# Designing a nanobody against a Rieske domain-containing protein

The target is a Rieske domain-containing protein from Weeksellaceae, or possibly one domain of it, with this sequence: MKKTFSFISIFILLTFSFLNINSCSNRDDTVSCFPNSTINVNLNLNLAAYNDLNFVGQPIYIDEQQSGTRGLIVVRTLDNPATFKVYDRNAPHLCPDNNTTLEVKDNLYIICPKDNSKWFLNNGSPAQGATTGLPPKMYFWNYDAGTKNLSLYN

The binder is a nanobody that starts as: EVQLVESGGGLVQPGGSLRLSCAASGFKTPIPAMAWYRQAPGKGRELVAGIDKEGDTVYADSVKGRFTISRDNAKNTLYLQMNSLRPEDTAVYYCAAGDERGRDLGYWDHWGQGTLVTVSS

In silico complex, binder last:
């Protein structure tokens, strides 16, 4: 039941313009040493490297030019309308070192290896046992379903 | 052979309750994580709830306080207790499981065929 509505694709494209404006806000609730940088990544989901983003709940790591100092976690959270979460892999609450790069665990969580801080992958909220109330830093996205181009930006 | 078999779907009135089950077989136990997804008619598949082998849970905002996910690790069975059901909960509900294969990222390797829940007066 994945492909069902060419007519709905037209309506979804129109609503995506409004929804994309209102997707994630960029939060500044990070530790003072957080390595802020320009995020400007374009992904074509027709390519094999990004194919998992065509399916809900299949996160990928992005390590491209202008994807921050430690890359991104990107996951599709809803098929219709297509909805994504984009997280910086730098921990929001710790200065970067060898063990602070955030990882996906069990397809449900984001975890910091240094202190085992834990957040829900689907929405960035702190999970049970979290060591901090700060969510992973999130970025904006824009998706064109016709071209399958996903832009990630701050 | 790995199988996930859902049961417990049906027709229920608004405000009613249903309990879904998902029997898992052919996995090395315990399964690292299991989840319920749903797909409403004409809509995309979305996460409803997830649970890891330690019993830590996650819920979609739309179902918090109404749905309870649980698992019996000895039986490899996943449950979803659905209370205060609403018409917008009408969907095919799918069980998903990751396996123990070490990958850099999480993934749902296995899915059931789904069980239909209809909430209608």
């Amino acid at each position: 039941m994945k492909k069902t509505f060419s007519f709905i694709s037209i309506f979804i494209l129109l609503t995506f313009s409004f929804l994309n404006i209102n997707s994630c806000s960029n939060r500044d609730d990070t530790v003072s040493c957080f390595p802020n940088s320009t995020i400007n990544v374009n992904l074509n989901l027709n390519l094999a490297a990004y194919n998992d983003l065509n399916f809900v709940g299949q996160p990928i790591y992005i390590d491209e030019q202008q994807s921050g100092t430690r890359g991104l976690i990107v996951v599709r959270t809803l098929d219709n309308p297509a909805t994504f979460k984009v997280y910086d892999r730098n921990a929001p609450h710790l200065c970067p070192d060898n063990n602070t790069t955030l990882e996906v665990k069990d397809n449900l969580y984001i975890i910091c290896p240094k202190d085992n801080s834990k957040w829900f992958l689907n929405n960035g909220s702190p999970a049970q046992g979290a060591t901090t109330g700060l969510p992973p830093k999130m970025y904006f996205w824009n998706y064109d379903a016709g071209t399958k181009n996903l832009s990630l930006y701050n | 052979e790995v199988q996930l078999v859902e049961s417990g779907g049906g027709l229920v009135q608004p405000g009613g309750s249903l309990r879904l089950s998902c029997a898992a077989s052919g996995f090395k136990t315990p399964i690292p994580a299991m989840a319920w997804y749903r797909q409403a008619p004409g809509k995309g598949r979305e996460l409803v709830a997830g649970i890891d082998k330690e019993g830590d849970t996650v819920y979609a905002d739309s179902v918090k306080g109404r749905f309870t996910i649980s698992r019996d690790n000895a039986k490899n069975t996943l449950y979803l207790q659905m209370n205060s059901l609403r018409p917008e909960d009408t969907a095919v509900y799918y069980c998903a499981a990751g396996d123990e294969r070490g990958r850099d990222l999480g993934y749902w390797d296995h899915w059931g065929q789904g069980t239909l829940v209809t909430v209608s007066s």

The site spans target strands and loops, mixing hydrophobic residues such as Ile60, Leu108 and Phe120 with the charged Asp106 and Lys118. Numbering is sequential along each chain. All structures and outcomes here are predicted, and none is measured.

1. What does Pro32Lys + Gly50Ile do to the nanobody? The calculation strongly disfavors it. Pro32 in CDR1 only grazes target Asp106, as Gly50 in CDR2 does target Leu108. The variant cannot be placed reliably, so crowding by the larger side chains is only a guess.

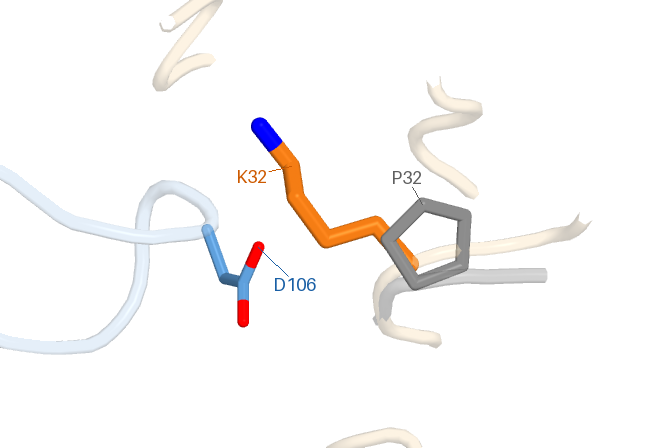
Pro32Lys is overlaid on the earlier pose near target Asp106, with the old side chain gray, the new one orange and target residues blue. Throughout, dashed lines are the polar contacts of just the one model drawn; the text counts only contacts that most of the models share.

2. How does Gly50Ser + Leu105Phe fare? It comes out far behind the starting design in the prediction. Leu105 in CDR3 rests against target Ile60, Tyr61 and Val104. A rigid ring may fit poorly there, or position 50 may need glycine, but there is no dependable pose to consult.

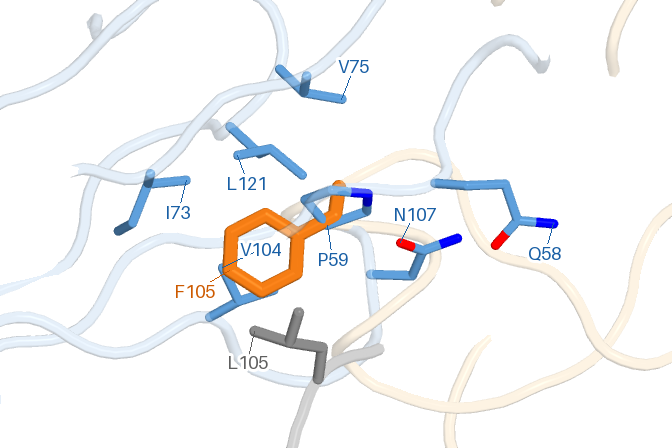
Leu105Phe is overlaid on the earlier pose among target residues including Pro59, Val104 and Asn107.

3. What about Ala33Leu + Trp108Gln? This variant is expected to be a much weaker binder, and its placement is uncertain. Ala33 in CDR1 lies against target Asp106 and Leu108, and Trp108 in CDR3 against target Asn107 and Leu108. Added bulk or the lost ring could spoil that fit.

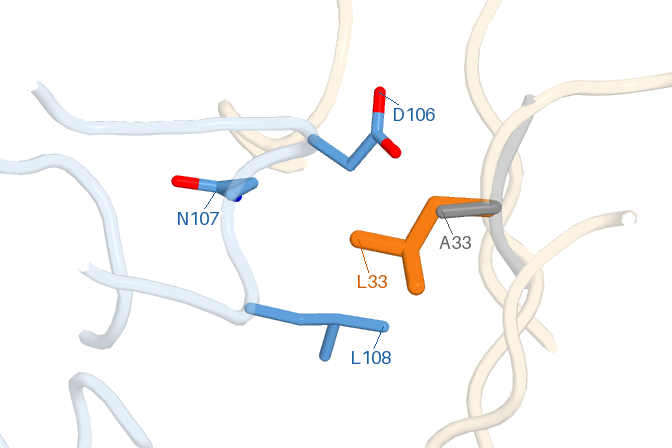
Ala33Leu is overlaid on the earlier pose beside target Asp106, Asn107 and Leu108.

4. What follows from Tyr107Gln + Trp108His? The pair is predicted to be harmful. In CDR3, Tyr107 brushes target Gln58 and Asn107, while Trp108 covers target Asn107 and Leu108. Less aromatic surface may mean poorer packing, though no trustworthy pose emerges.

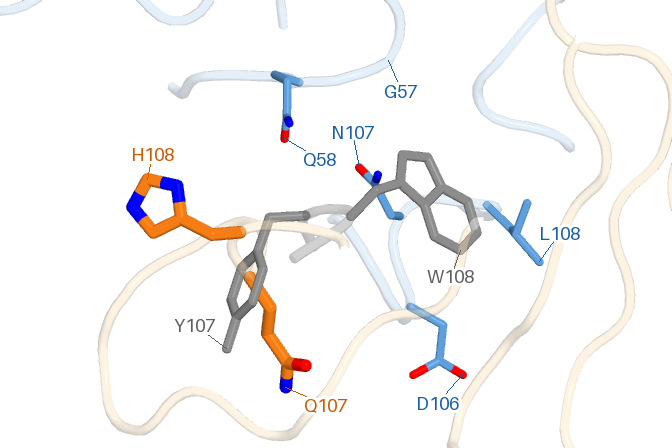
Tyr107Gln + Trp108His is overlaid on the earlier pose near target Gln58, Asn107 and Leu108.

5. How does Thr57Gln + Asp104Tyr compare? It is predicted to be harmless but no better, so the starting design stays. Either residue at CDR2 position 57 skims target Tyr109 and Phe120, and neither at CDR3 position 104 holds a contact. Binder Leu105 gains packing against target Pro59, without evident benefit.

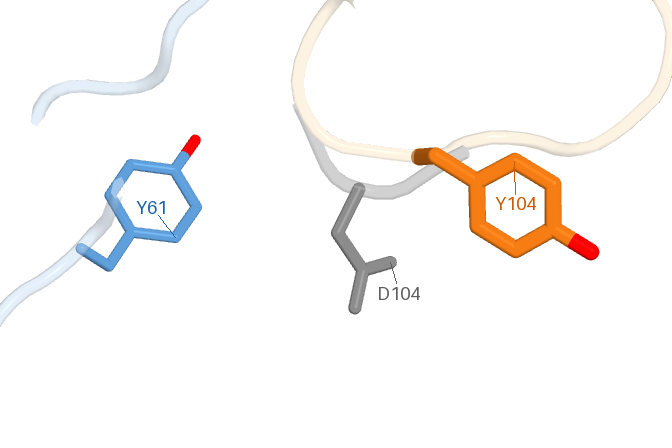
Asp104Tyr is shown with target Tyr61.

6. What happens with Asp52Tyr + Trp108Leu? It is heavily disfavored by the calculation, which finds no convincing pose. Binder Asp52 in CDR2 lies against target Tyr109 and forms a salt bridge with target Lys118, despite the nearby negative charge of target Asp106. Losing that bridge or the tryptophan's broad ring could be responsible.

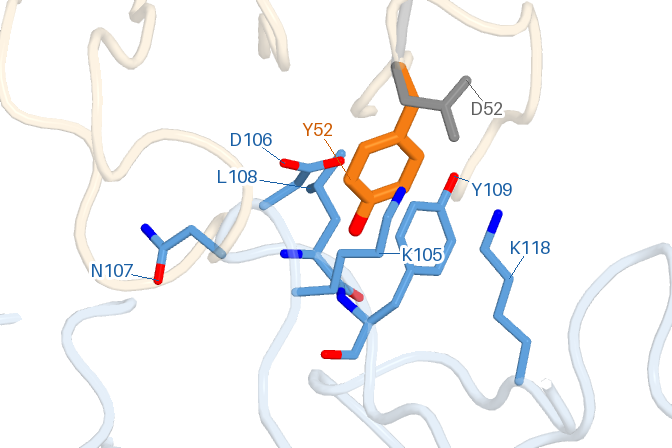
Asp52Tyr is overlaid on the earlier pose near target Asp106, Tyr109 and Lys118.

7. What does Glu100Lys do? It comes out far ahead in the prediction and becomes the best design so far. Neither side chain at this CDR3 position keeps hold of the target, so contacts do not explain the gain. Trading negative charge for positive may suit a site bearing target Asp52, Asp79 and Asp106.

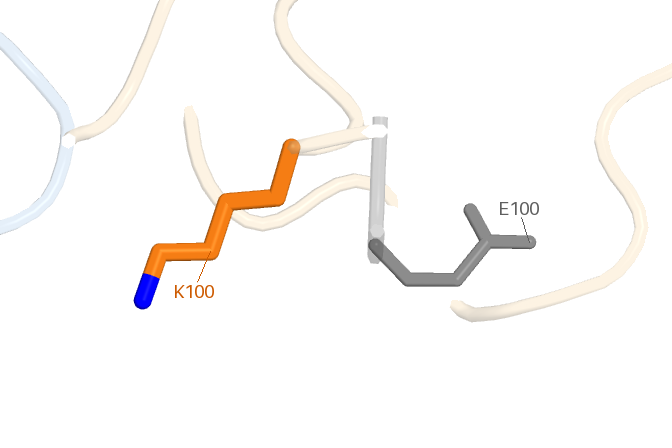
Glu100Lys is shown with the old binder laid onto the new pose and no target residue close enough to draw.

8. With Lys100 in place, how does Asp52Val + Tyr107Glu fare? A weaker binder is expected. Valine keeps the contact with target Tyr109 and packs against target Asp106 without a charge conflict. However, Tyr107, by now resting on target Gln58, gives way to a glutamate near the target's own Asp52, and binder Ala33 loses target Leu108. The new repulsion and lost packing may outweigh any relief.

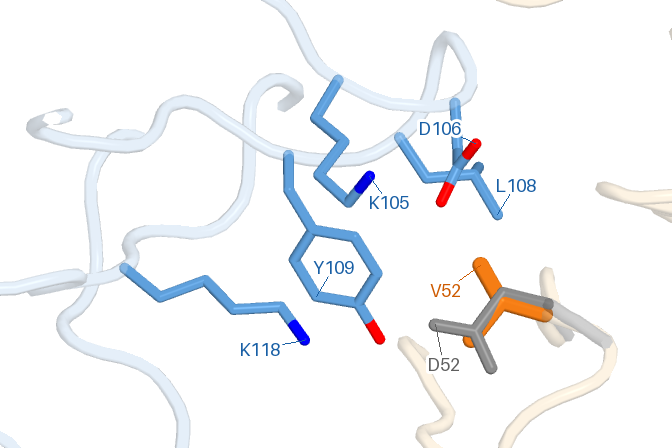
Asp52Val is shown with target Asp106, Tyr109 and Lys118.

9. What is the effect of Val58Ile? It is predicted to be very harmful. Val58 in CDR2 sits against target Tyr109 and Phe120, whereas the isoleucine variant has no reliable pose. Such a cost for one extra carbon suggests a tight fit against these rings.

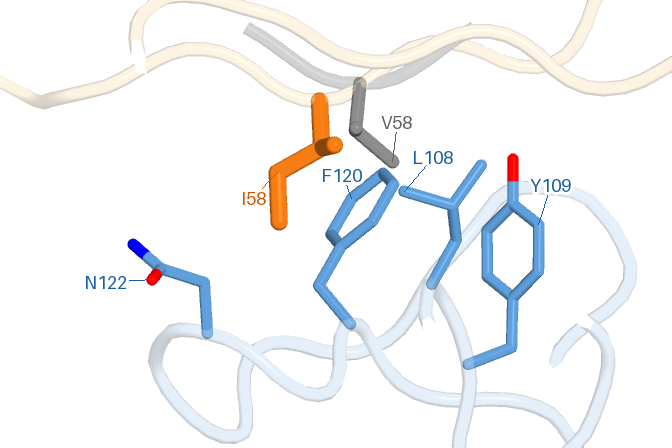
Val58Ile is shown with target Leu108, Tyr109, Phe120 and Asn122.

10. And Asp56Thr? In the prediction it falls behind the best design so far. Threonine keeps this CDR2 position's backbone hydrogen bond to target Tyr109 and adds packing there, but the salt bridge to target Lys118 is gone. That bridge seems to matter more, even though binder Glu54 no longer sits near the like-charged target Asp106.

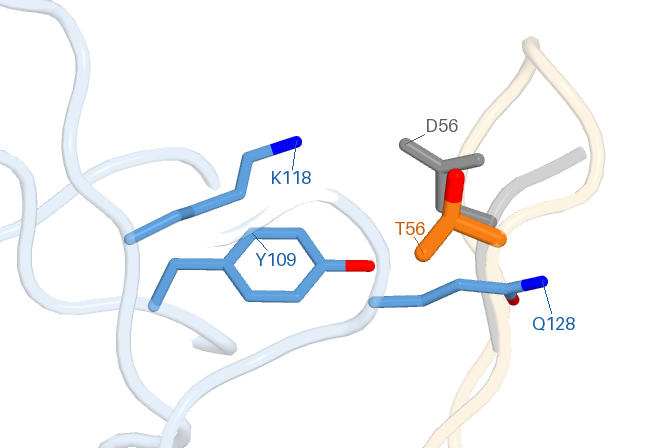
Asp56Thr is shown with target Tyr109, Lys118 and Gln128.

11. What comes of Ala33Arg + Gly106Thr? The calculation disfavors it by a wide margin and settles on no firm pose. Arginine may be too large for the spot where Ala33 meets target Asp106 and Leu108. Alternatively, branched threonine may strain CDR3 where Gly106 lightly touches target Asn107.

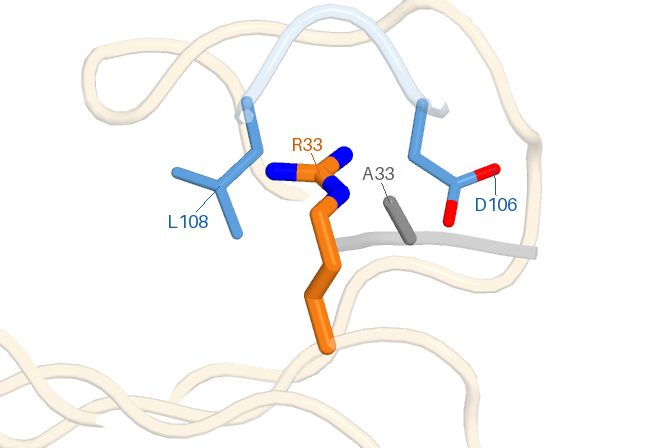
Ala33Arg is shown with target Asp106 and Leu108.

12. How does Thr57Ala + Leu105Ile turn out? It is predicted to be helpful, and both replacements join Lys100. Ile105 keeps leucine's contacts with target Ile60, Tyr61 and Val104 and adds target Pro59. Ala57 still grazes target Tyr109 but no longer Phe120, and binder Glu54 is no longer close to target Asp106. A better hydrophobic fit is plausible, but neither replacement is isolated, and reaching Pro59 brings no evident gain in round 5.

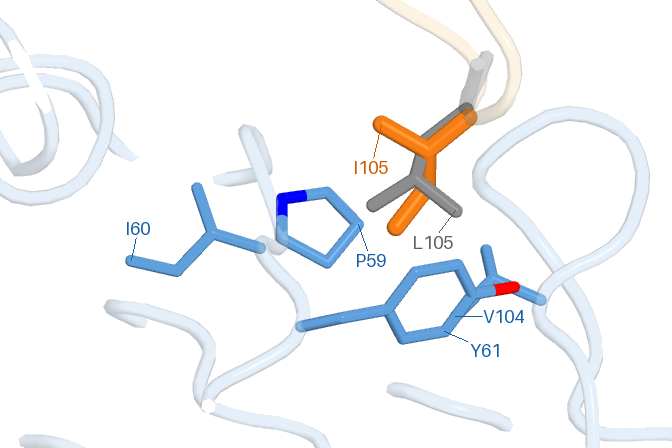
Leu105Ile is shown with target Pro59, Ile60, Tyr61 and Val104.

13. What about Ile51Trp + Tyr107Asn? The result is expected to be a far weaker binder. CDR2 position 51 only skims target Leu108 with either residue, while Asn107 trades tyrosine's packing against target Gln58 for glancing contact with target Gln58 and Asn107. Binder Ala33 also loses target Leu108, and binder Asp56 its backbone hydrogen bond to target Tyr109, suggesting a wider disturbance.

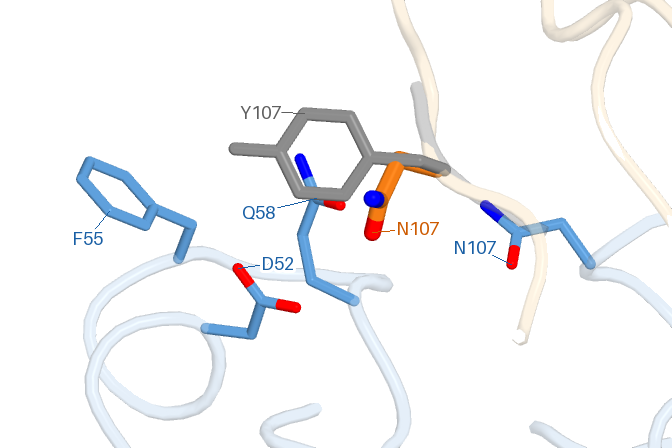
Tyr107Asn is shown with target Asp52, Phe55, Gln58 and Asn107.

14. How does Asp109Ser compare? It comes out about level in the prediction and is not kept. Neither residue at this CDR3 position makes lasting contact. A backbone hydrogen bond appears from framework Arg45 to target Asp79, with no apparent advantage.

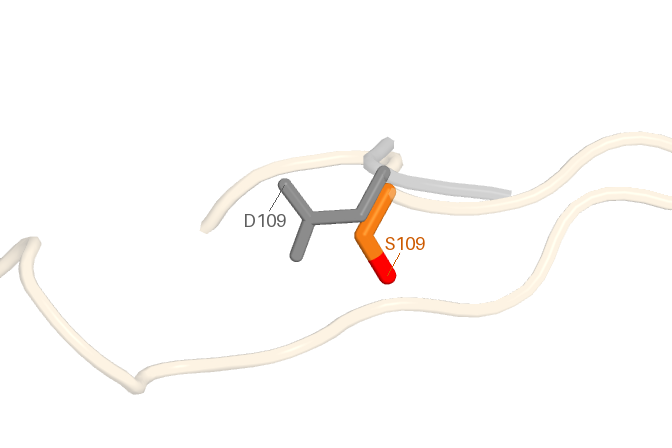
Asp109Ser is shown with no target residue close enough to draw.

15. What does Ala33Ser + Gly106Asn do? It is favored by the calculation and carried forward. Ser33 keeps alanine's packing against target Asp106 and Leu108 and adds a hydrogen bond to the backbone of that aspartate. Where Gly106 only brushes target Gln58 and Asn107, Asn106 lies against target Asp106 and makes a backbone hydrogen bond to target Asn107. Either replacement, or both, may help secure this polar loop.

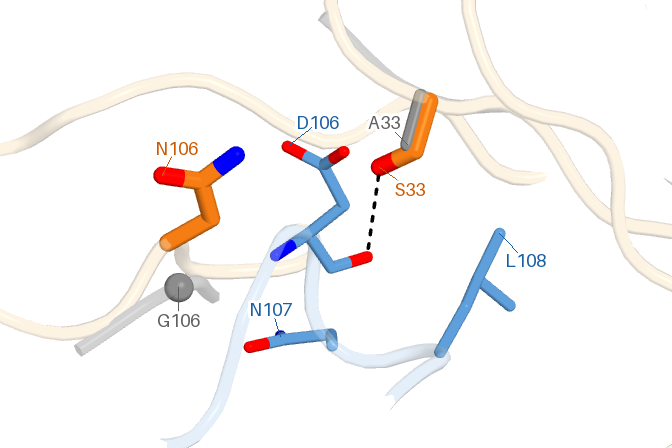
Ala33Ser + Gly106Asn is shown with target Asp106, Asn107 and Leu108.

The best design overall carries Ala33Ser + Thr57Ala + Glu100Lys + Leu105Ile + Gly106Asn. It comes out far ahead of the start in the prediction, with a confidently modelled interface, and reads: EVQLVESGGGLVQPGGSLRLSCAASGFKTPIPSMAWYRQAPGKGRELVAGIDKEGDAVYADSVKGRFTISRDNAKNTLYLQMNSLRPEDTAVYYCAAGDKRGRDINYWDHWGQGTLVTVSS

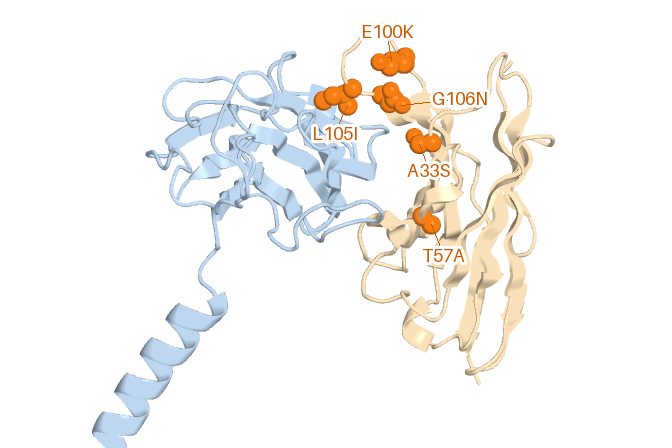
The final complex shows the target in pale blue, the binder in pale orange and the side chains that differ from the start as orange spheres.

What does this target want from a binder? In CDR3, the predictions favor an aliphatic Ile105 on the target patch of Pro59, Ile60, Tyr61 and Val104. They also favor aromatic side chains nearby: Tyr107 on target Gln58, and Trp108 against target Asn107 and Leu108, with a hydrogen bond to the backbone of target Gly57. A small Ser33 and a polar Asn106 together suit the target's Asp106 loop.

In CDR2, the predictions favor valine at 58 against target Leu108, Tyr109 and Phe120, and an acidic Asp56 paired with target Lys118, which binder Asp52 also reaches. Lysine is strongly preferred to glutamate at binder position 100, despite making no steady contact. Binder Arg103 forms a salt bridge with target Asp52, and the framework adds Tyr37 on target Val56 and Leu47 on target Phe120 and Asn122.

The clearest things to avoid in the binder, by these predictions, are isoleucine at 58 and loss of the charge at 56. Bulk at 33, phenylalanine at 105, and replacement of Gly50, Tyr107 or Trp108 also look unfavorable, though each appears only alongside another replacement.